# Minibinder design against a RapZ C-terminal domain-containing protein

The target is a RapZ C-terminal domain-containing protein from Mytilinidiaceae, possibly a single domain of it.

Target sequence: MYGFNPPPRRRPRPRLLLFTYASAHTPHHTPFSAHFRVPVLSLLDVSRCRVPPRDICATMTGLDAECRRYVFQCPRIRQIYEAGRRMVEDAVWHGAPVALGVSCGSGTHRSVSFVERMARELRGRGWEVGVVHLDIGRGR

Starting binder sequence: MNEDLKPKIENKKAFAALSEEQQEEALRQFYELAEEVGDFAIESGAVFVVDVDGVSIPFKFVPKEEANQ

Computed backbone of the complex, before any changes:
């Protein structure tokens, strides 16, 4: 029974968990490191970045490319994005899987746009990236 | 993992368009991701997004017994 060791499903490659949350709800969550089985490298806050136009906020989320396009017109989100990407590149190169959390007020537009963009970029570079949106489905 | 929870595919059309091998890989990634984030994220109603050959598939767990209320 023990001695079966299935082969790796893929070559060793960077593994990253990206997650989003609503900052309005998350001060009541205990540290994410108490819940996740992957070390949390950092929590980034993009709630000070430009909010998308009202019609985008009402009709779509960061899962939609149009929303992401608007969000990334903001220079501040691009600055935080570049720093966050560098941070995860350094951490993953030196170790096991890590997690990066990103928040905005509702956890649906700016933070989701941020994470979806980074996931797409790093997956295109061969990284294995898991994505979890903790609060995107919150109805009301 | 809570056996009272079942996966729900949030985009059934995209999932159905995948090959059987791709569907198996999507599910494998989903469960691996759920293991990494643990019960907290599952109980929060989180959406898990995996990628198979450039296709993003969103999943979530739904509580079977609570959903029948």
């Amino acid at each position: 029974m023990y001695g079966f060791n299935p082969p790796p499903r893929r070559r060793p490659r960077p593994r990253l968990l990206l997650f989003t949350y609503a900052s309005a709800h998350t001060p009541h969550h205990t540290p994410f490191s108490a819940h996740f089985r992957v070390p949390v490298l950092s929590l980034l806050d993009v709630s000070r970045c430009r909010v998308p136009p009202r019609d985008i906020c009402a009709t779509m989320t960061g899962l939609d490319a149009e929303c992401r396009r608007y969000v990334f017109q903001c220079p501040r989100i691009r600055q935080i994005y570049e720093a966050g990407r560098r941070m995860v590149e350094d951490a993953v190169w030196h170790g096991a899987p890590v997690a990066l959390g990103v928040s905005c007020g509702s956890g649906t537009h700016r933070s989701v746009s941020f994470v979806e963009r980074m996931a797409r970029e790093l997956r295109g570079r061969g990284w294995e990236v898991g994505v979890v949106h903790l609060d995107i489905g919150r109805g009301r | 993992m809570n056996e009272d929870l079942k996966p729900k595919i949030e985009n059934k059309k995209a999932f159905a368009a995948l090959s059987e091998e791709q569907q198996e890989e999507a599910l494998r990634q989903f469960y691996e991701l759920a293991e990494e984030v643990g019960d907290f994220a599952i109980e929060s109603g989180a959406v898990f997004v995996v990628d198979v050959d450039g296709v993003s598939i969103p999943f979530k767990f739904v509580p079977k017994e609570e959903a029948n209320q």

All structures and outcomes here come from computational predictions of the interface, not from measurements.

## Strand 2 and helix 3

With the starting design as the baseline, the V49Q and D51Y mutant is expected to be a weaker binder. Both mutations lie in binder strand 2. Q49 keeps valine's backbone pairing and packing with target V131, reaches target L63 and hydrogen bonds to target E116, but loses the backbone hydrogen bond to target R123. Y51 rests against that arginine as D51 did. Losing the bond or the nearby negative charge may outweigh the additions.

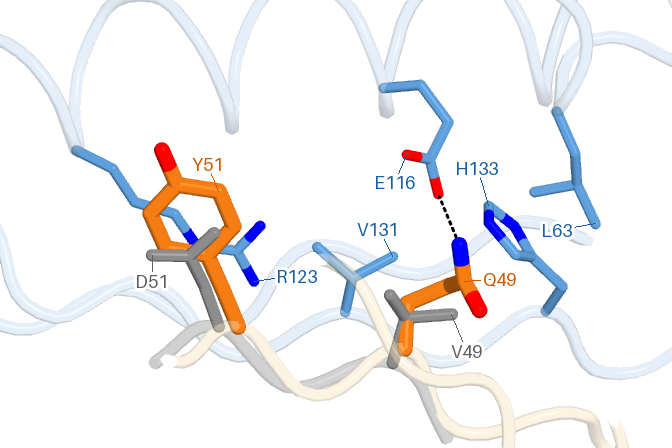
V49Q and D51Y beside target L63, E116, R123, V131 and H133, with old side chains in gray, new ones in orange and target residues in blue. These views use one predicted model apiece and draw its polar contacts as dashes; the discussion ignores those that don't recur across predictions.

Combining F40M with F48L leaves predicted binding about the same. In binder helix 3, F40 lies against target H29, F32, H35 and L134, and methionine retains only H35 and L134. On strand 2, L48 covers target V132 as phenylalanine did. Smaller hydrophobic groups seem adequate at both sites.

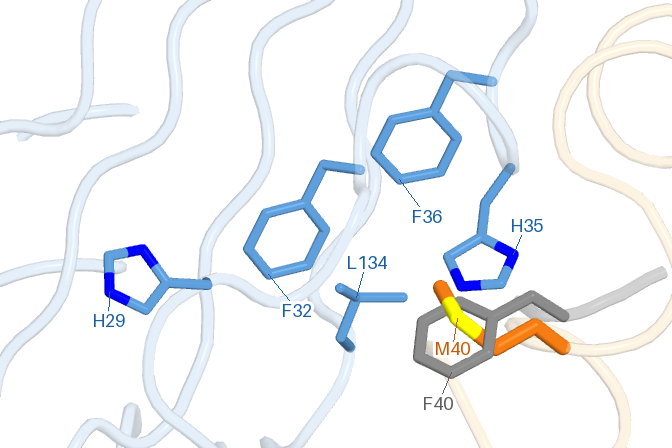
F40M with target H29, F32, H35, F36 and L134.

S44N, in helix 3, is predicted to neither boost nor diminish binding appreciably. Serine only grazes target L134. Asparagine does likewise and brushes target R138, without forming a hydrogen bond.

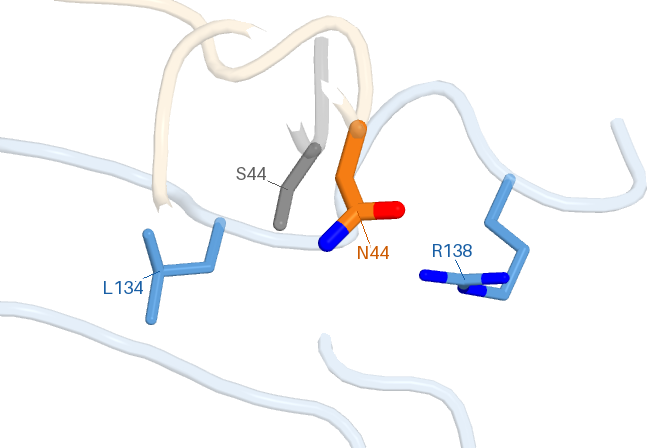
S44N near target L134 and R138.

The R28Q and V47Y mutant is expected to bind about as well as the baseline. On helix 2, R28 scarcely meets target R10, whereas Q28 settles against target P7 and R10 and hydrogen bonds to the backbone of P8. Y47 preserves the backbone bond to target H133 and the contact with I136, while its ring adds packing on L63 and H133. The pose shifts, bringing more of helix 2 against target P7 and R11 but separating binder F40 from target F32. The extra contacts bring no net gain.

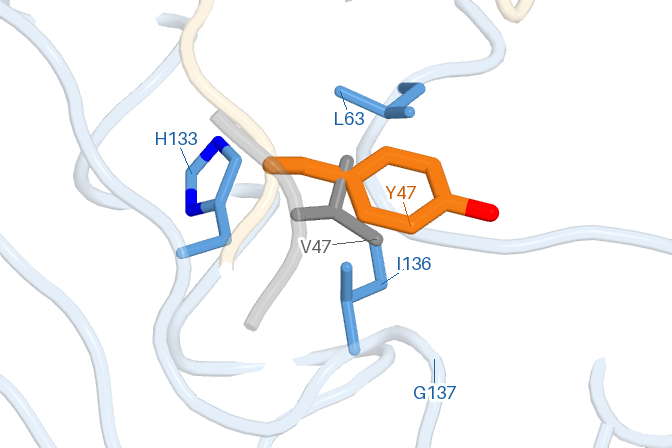
V47Y among target L63, H133, I136 and G137.

## Helix 2, the loop and strand 2

E36M together with F48W is predicted to diminish binding sharply. Binder E36, in helix 2, forms a salt bridge with target R15. Methionine gives this up, keeps the contact with target V38 and the backbone bond to R37, and adds packing on L17. W48 still sits on target V132. The lost charge pair or the bulkier ring could be responsible, but this mutant cannot separate them.

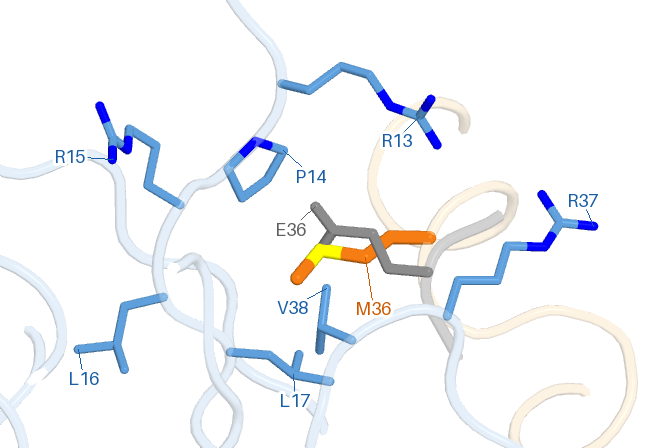
E36M with target R13 through L17, R37 and V38.

V50W is expected to give a weaker binder. This strand 2 valine makes only glancing contact with target R123, and tryptophan finds no steady partner. Neighboring binder V49 loses its backbone bond to R123, suggesting that the large ring disturbs the strand. A new salt bridge from binder E32 to target R15 does not compensate.

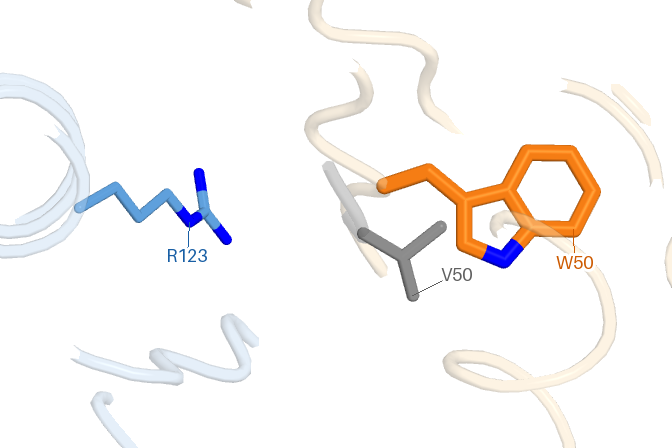
V50W near target R123.

Pairing E36V with V37Y in helix 2 is predicted to diminish binding. V36 loses the salt bridge to target R15, the backbone bond to R37 and the packing on V38. Y37 meets target L17 and F36 just as valine did, so its added bulk gains no partner, and binder L33 leaves target V132. Crowding at position 37 is one possibility, although the losses at 36 may also matter.

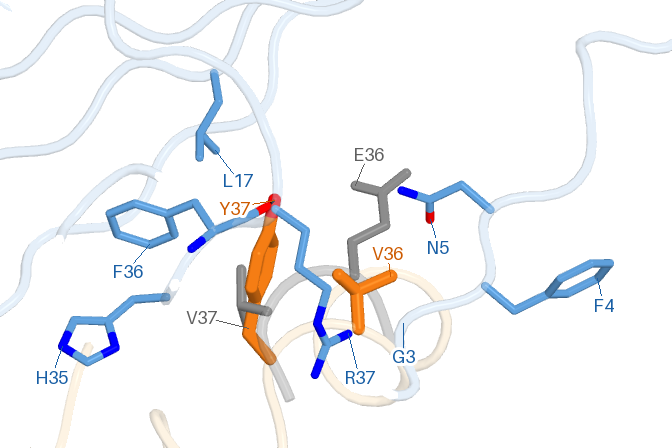
V37Y and E36V with target G3, F4, N5, L17, H35, F36 and R37, the old binder overlaid on the new pose.

The A46L mutant is expected to be a much weaker binder. A46, in the loop before strand 2, rests on target L134. Leucine keeps that contact and extends to target V132, while binder L33 loses its own contact there. The larger side chain may be wedging into a space that suits alanine.

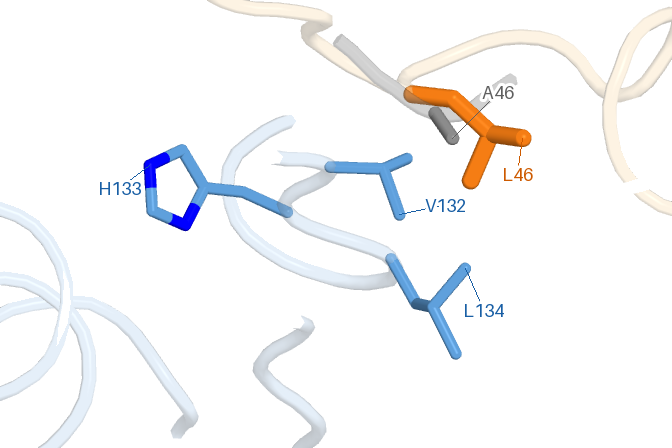
A46L against target V132, H133 and L134.

Predicted binding falls with V50E. Glutamate only skims target R123 and G130, forming no salt bridge despite the nearby arginine. Since tryptophan also fares poorly here, valine may matter mainly for its strong preference for strand geometry.

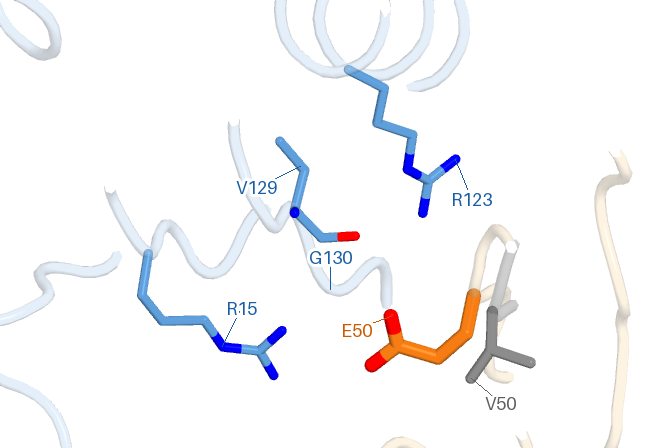
V50E with target R15, R123, V129 and G130.

## The helical face

E35L with F40L makes little difference to predicted binding. On helix 2, L35 gives up glutamate's salt bridge to target R37. L40 stays against target F32 and H35 but loses H29 and L134. The bridge appears dispensable, and position 40 again accepts a nonaromatic hydrophobic residue.

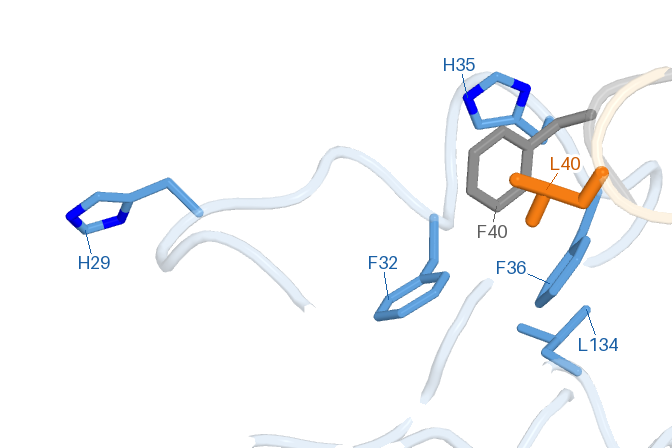
F40L with target H29, F32, H35, F36 and L134.

The L33M and E36A mutant is expected to be neither a stronger nor a weaker binder. On helix 2, M33 extends leucine's coverage of target G130 and V132 to L17 and V131, while binder V37 loses L17. A36 retains only the backbone bond to target R37. Binder E32 takes over the salt bridge to target R15, which may offset the missing glutamate.

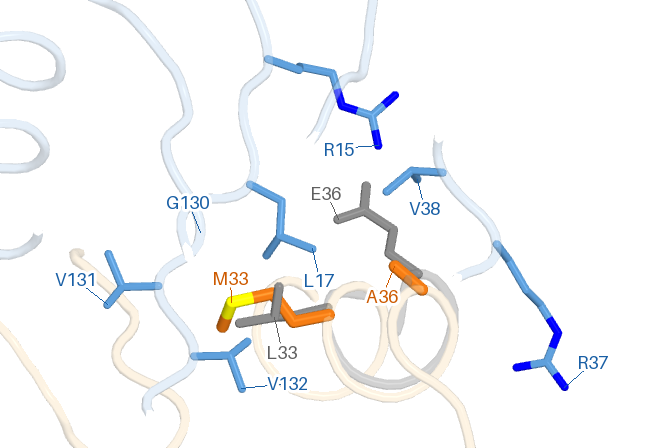
L33M and E36A with target R15, L17, R37, V38, G130, V131 and V132.

With E25Y, predicted binding is essentially unchanged. This helix 2 glutamate has no stable target contact, while tyrosine lies against target F4. An aromatic contact so near the target's N terminus may be too peripheral to help.

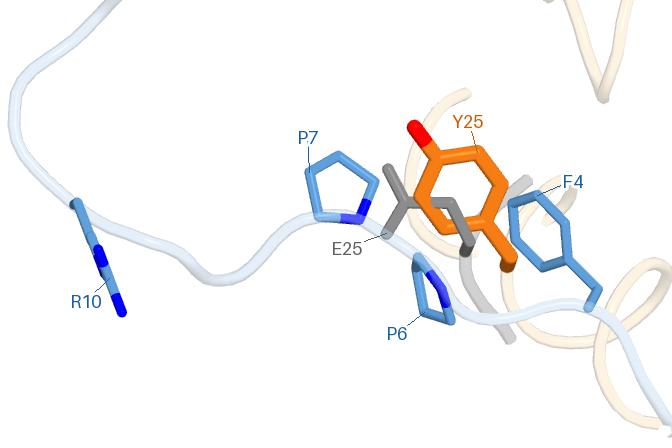
E25Y near target F4, P6, P7 and R10.

R28E plus E36I also holds predicted binding level. E28 trades a faint contact with target R10 for one with R11. I36 loses the bridge to target R15 but keeps the backbone bond to R37 and nestles against P14 and V38. Binder E25 and E35 gain salt bridges to target R11 and R13, respectively, and binder L33 leaves target V132. E36 thus seems replaceable, at least when other charge pairs form.

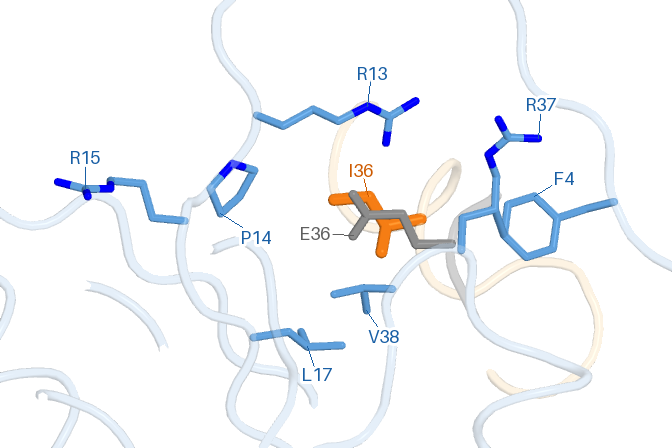
E36I with target F4, R13, P14, R15, L17, R37 and V38.

## Around target V132 and L134

The A46S and F48K mutant is expected to be a weaker binder. S46 loses alanine's packing on target L134 and merely brushes H133. K48 only grazes target V131 and V132, where phenylalanine sat firmly on V132. Binder F40 gains target T30, but polar groups probably make poor replacements along this hydrophobic stretch.

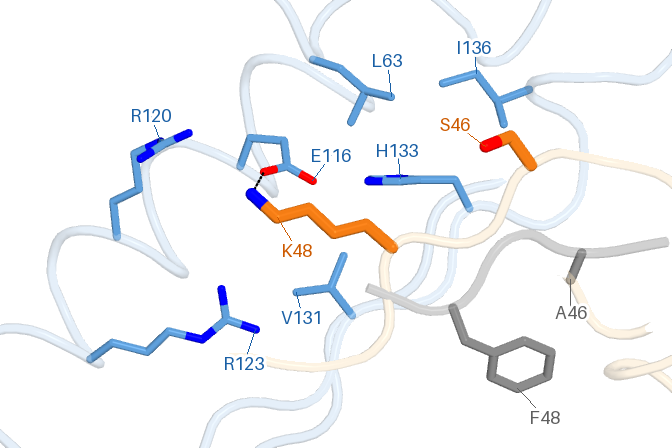
F48K and A46S with target L63, E116, R120, R123, V131, H133 and I136.

S44A is predicted to boost binding greatly. Like serine, alanine only just reaches target L134, so its own contacts do not explain the gain. Elsewhere, binder S56 hydrogen bonds to target R120, binder P58 meets target L63, and binder L33 leaves target V132. Binder E36 also changes how it hydrogen bonds with target R37. Alanine favors helices more than serine or asparagine does, so it may steady helix 3 and help seat the binder. This mutant becomes the baseline.

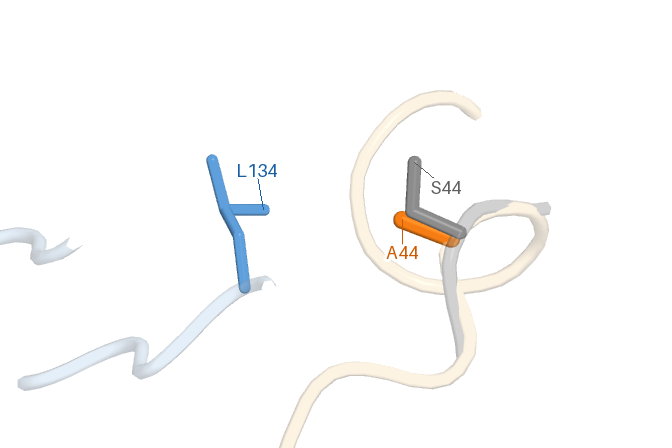
S44A beside target L134.

Adding A34G and V37A is expected to make a stronger binder. Position 34 of helix 2 has no steady target contact before or after. In the baseline, V37 touches target L17, F36 and V132, whereas alanine keeps only F36. Binder L33 regains target V132, and binder E36 loses its backbone bond to target R37. A smaller residue at 37 may let the helix settle, consistent with the tyrosine mutant, but neither mutation is tested alone. Both join the baseline.

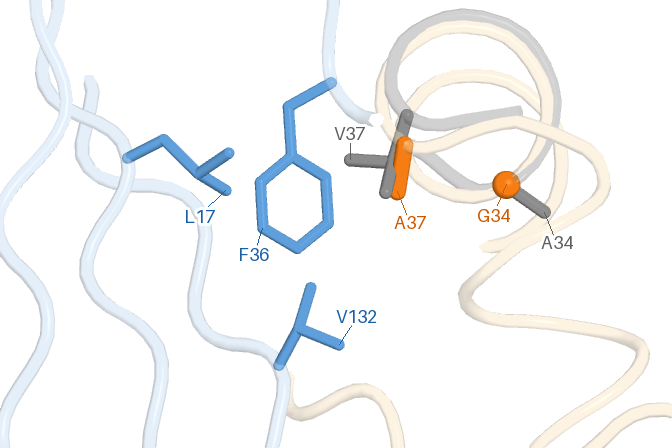
V37A and A34G with target L17, F36 and V132.

On this baseline, F48D is predicted to diminish binding severely. Aspartate loses the packing on target V132 and has only marginal contact with it and V131. Binder R28 and E35 gain salt bridges to target E128 and R37, respectively, and binder E36 gains a backbone bond to R37, yet these do not make up the loss. A short, charged side chain likely cannot cover this hydrophobic surface.

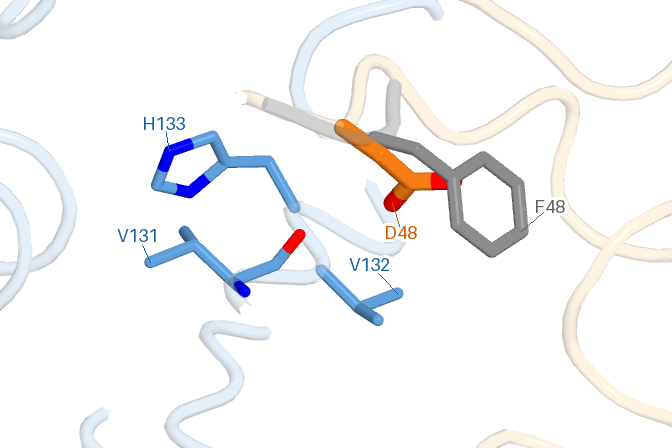
F48D beside target V131, V132 and H133.

## The interface as a whole

The best design carries A34G, V37A and S44A. It is expected to be a much stronger binder than the starting design, and its interface is predicted with confidence.

Final binder sequence: MNEDLKPKIENKKAFAALSEEQQEEALRQFYELGEEAGDFAIEAGAVFVVDVDGVSIPFKFVPKEEANQ

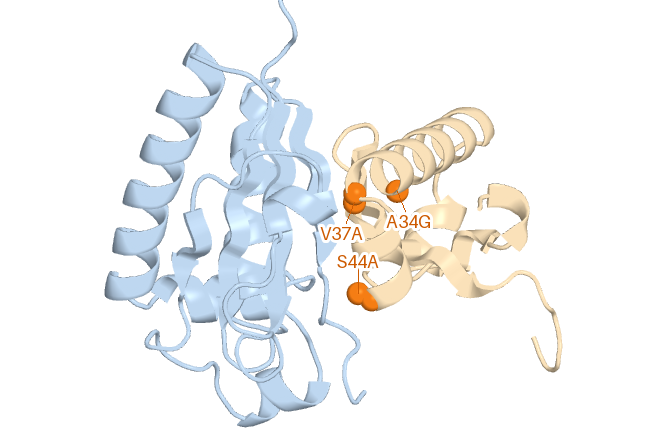
The final complex, with the target in pale blue, the binder in pale orange and the side chains that differ from the start as orange spheres.

The predictions favor a binder strand that pairs through the backbones of V47 and V49 with target H133 and V131, with binder V49 and D51 also engaging target R123. Hydrophobic side chains surround this pairing. Binder L33 and F48 cover target V132, and binder F40 fills the patch of target F32, H35, F36 and L134. Phenylalanine or leucine appears suitable at 48, and methionine or leucine is tolerated at 40.

Alanine is favored at binder positions 44 and 46 and, together with G34, at 37. Valine is preferred at 50. Binder E36 pairs with target R15 but seems replaceable, and extra contacts near the target's N terminus bring no predicted benefit.

The models argue against charge at 48, bulk at 46, and tryptophan or glutamate at 50. Large aromatics are also suspect at 37 (tyrosine) and 48 (tryptophan), though that evidence comes only from double mutants. Overall, they favor a close hydrophobic fit around the strand pairing over a greater number of contacts.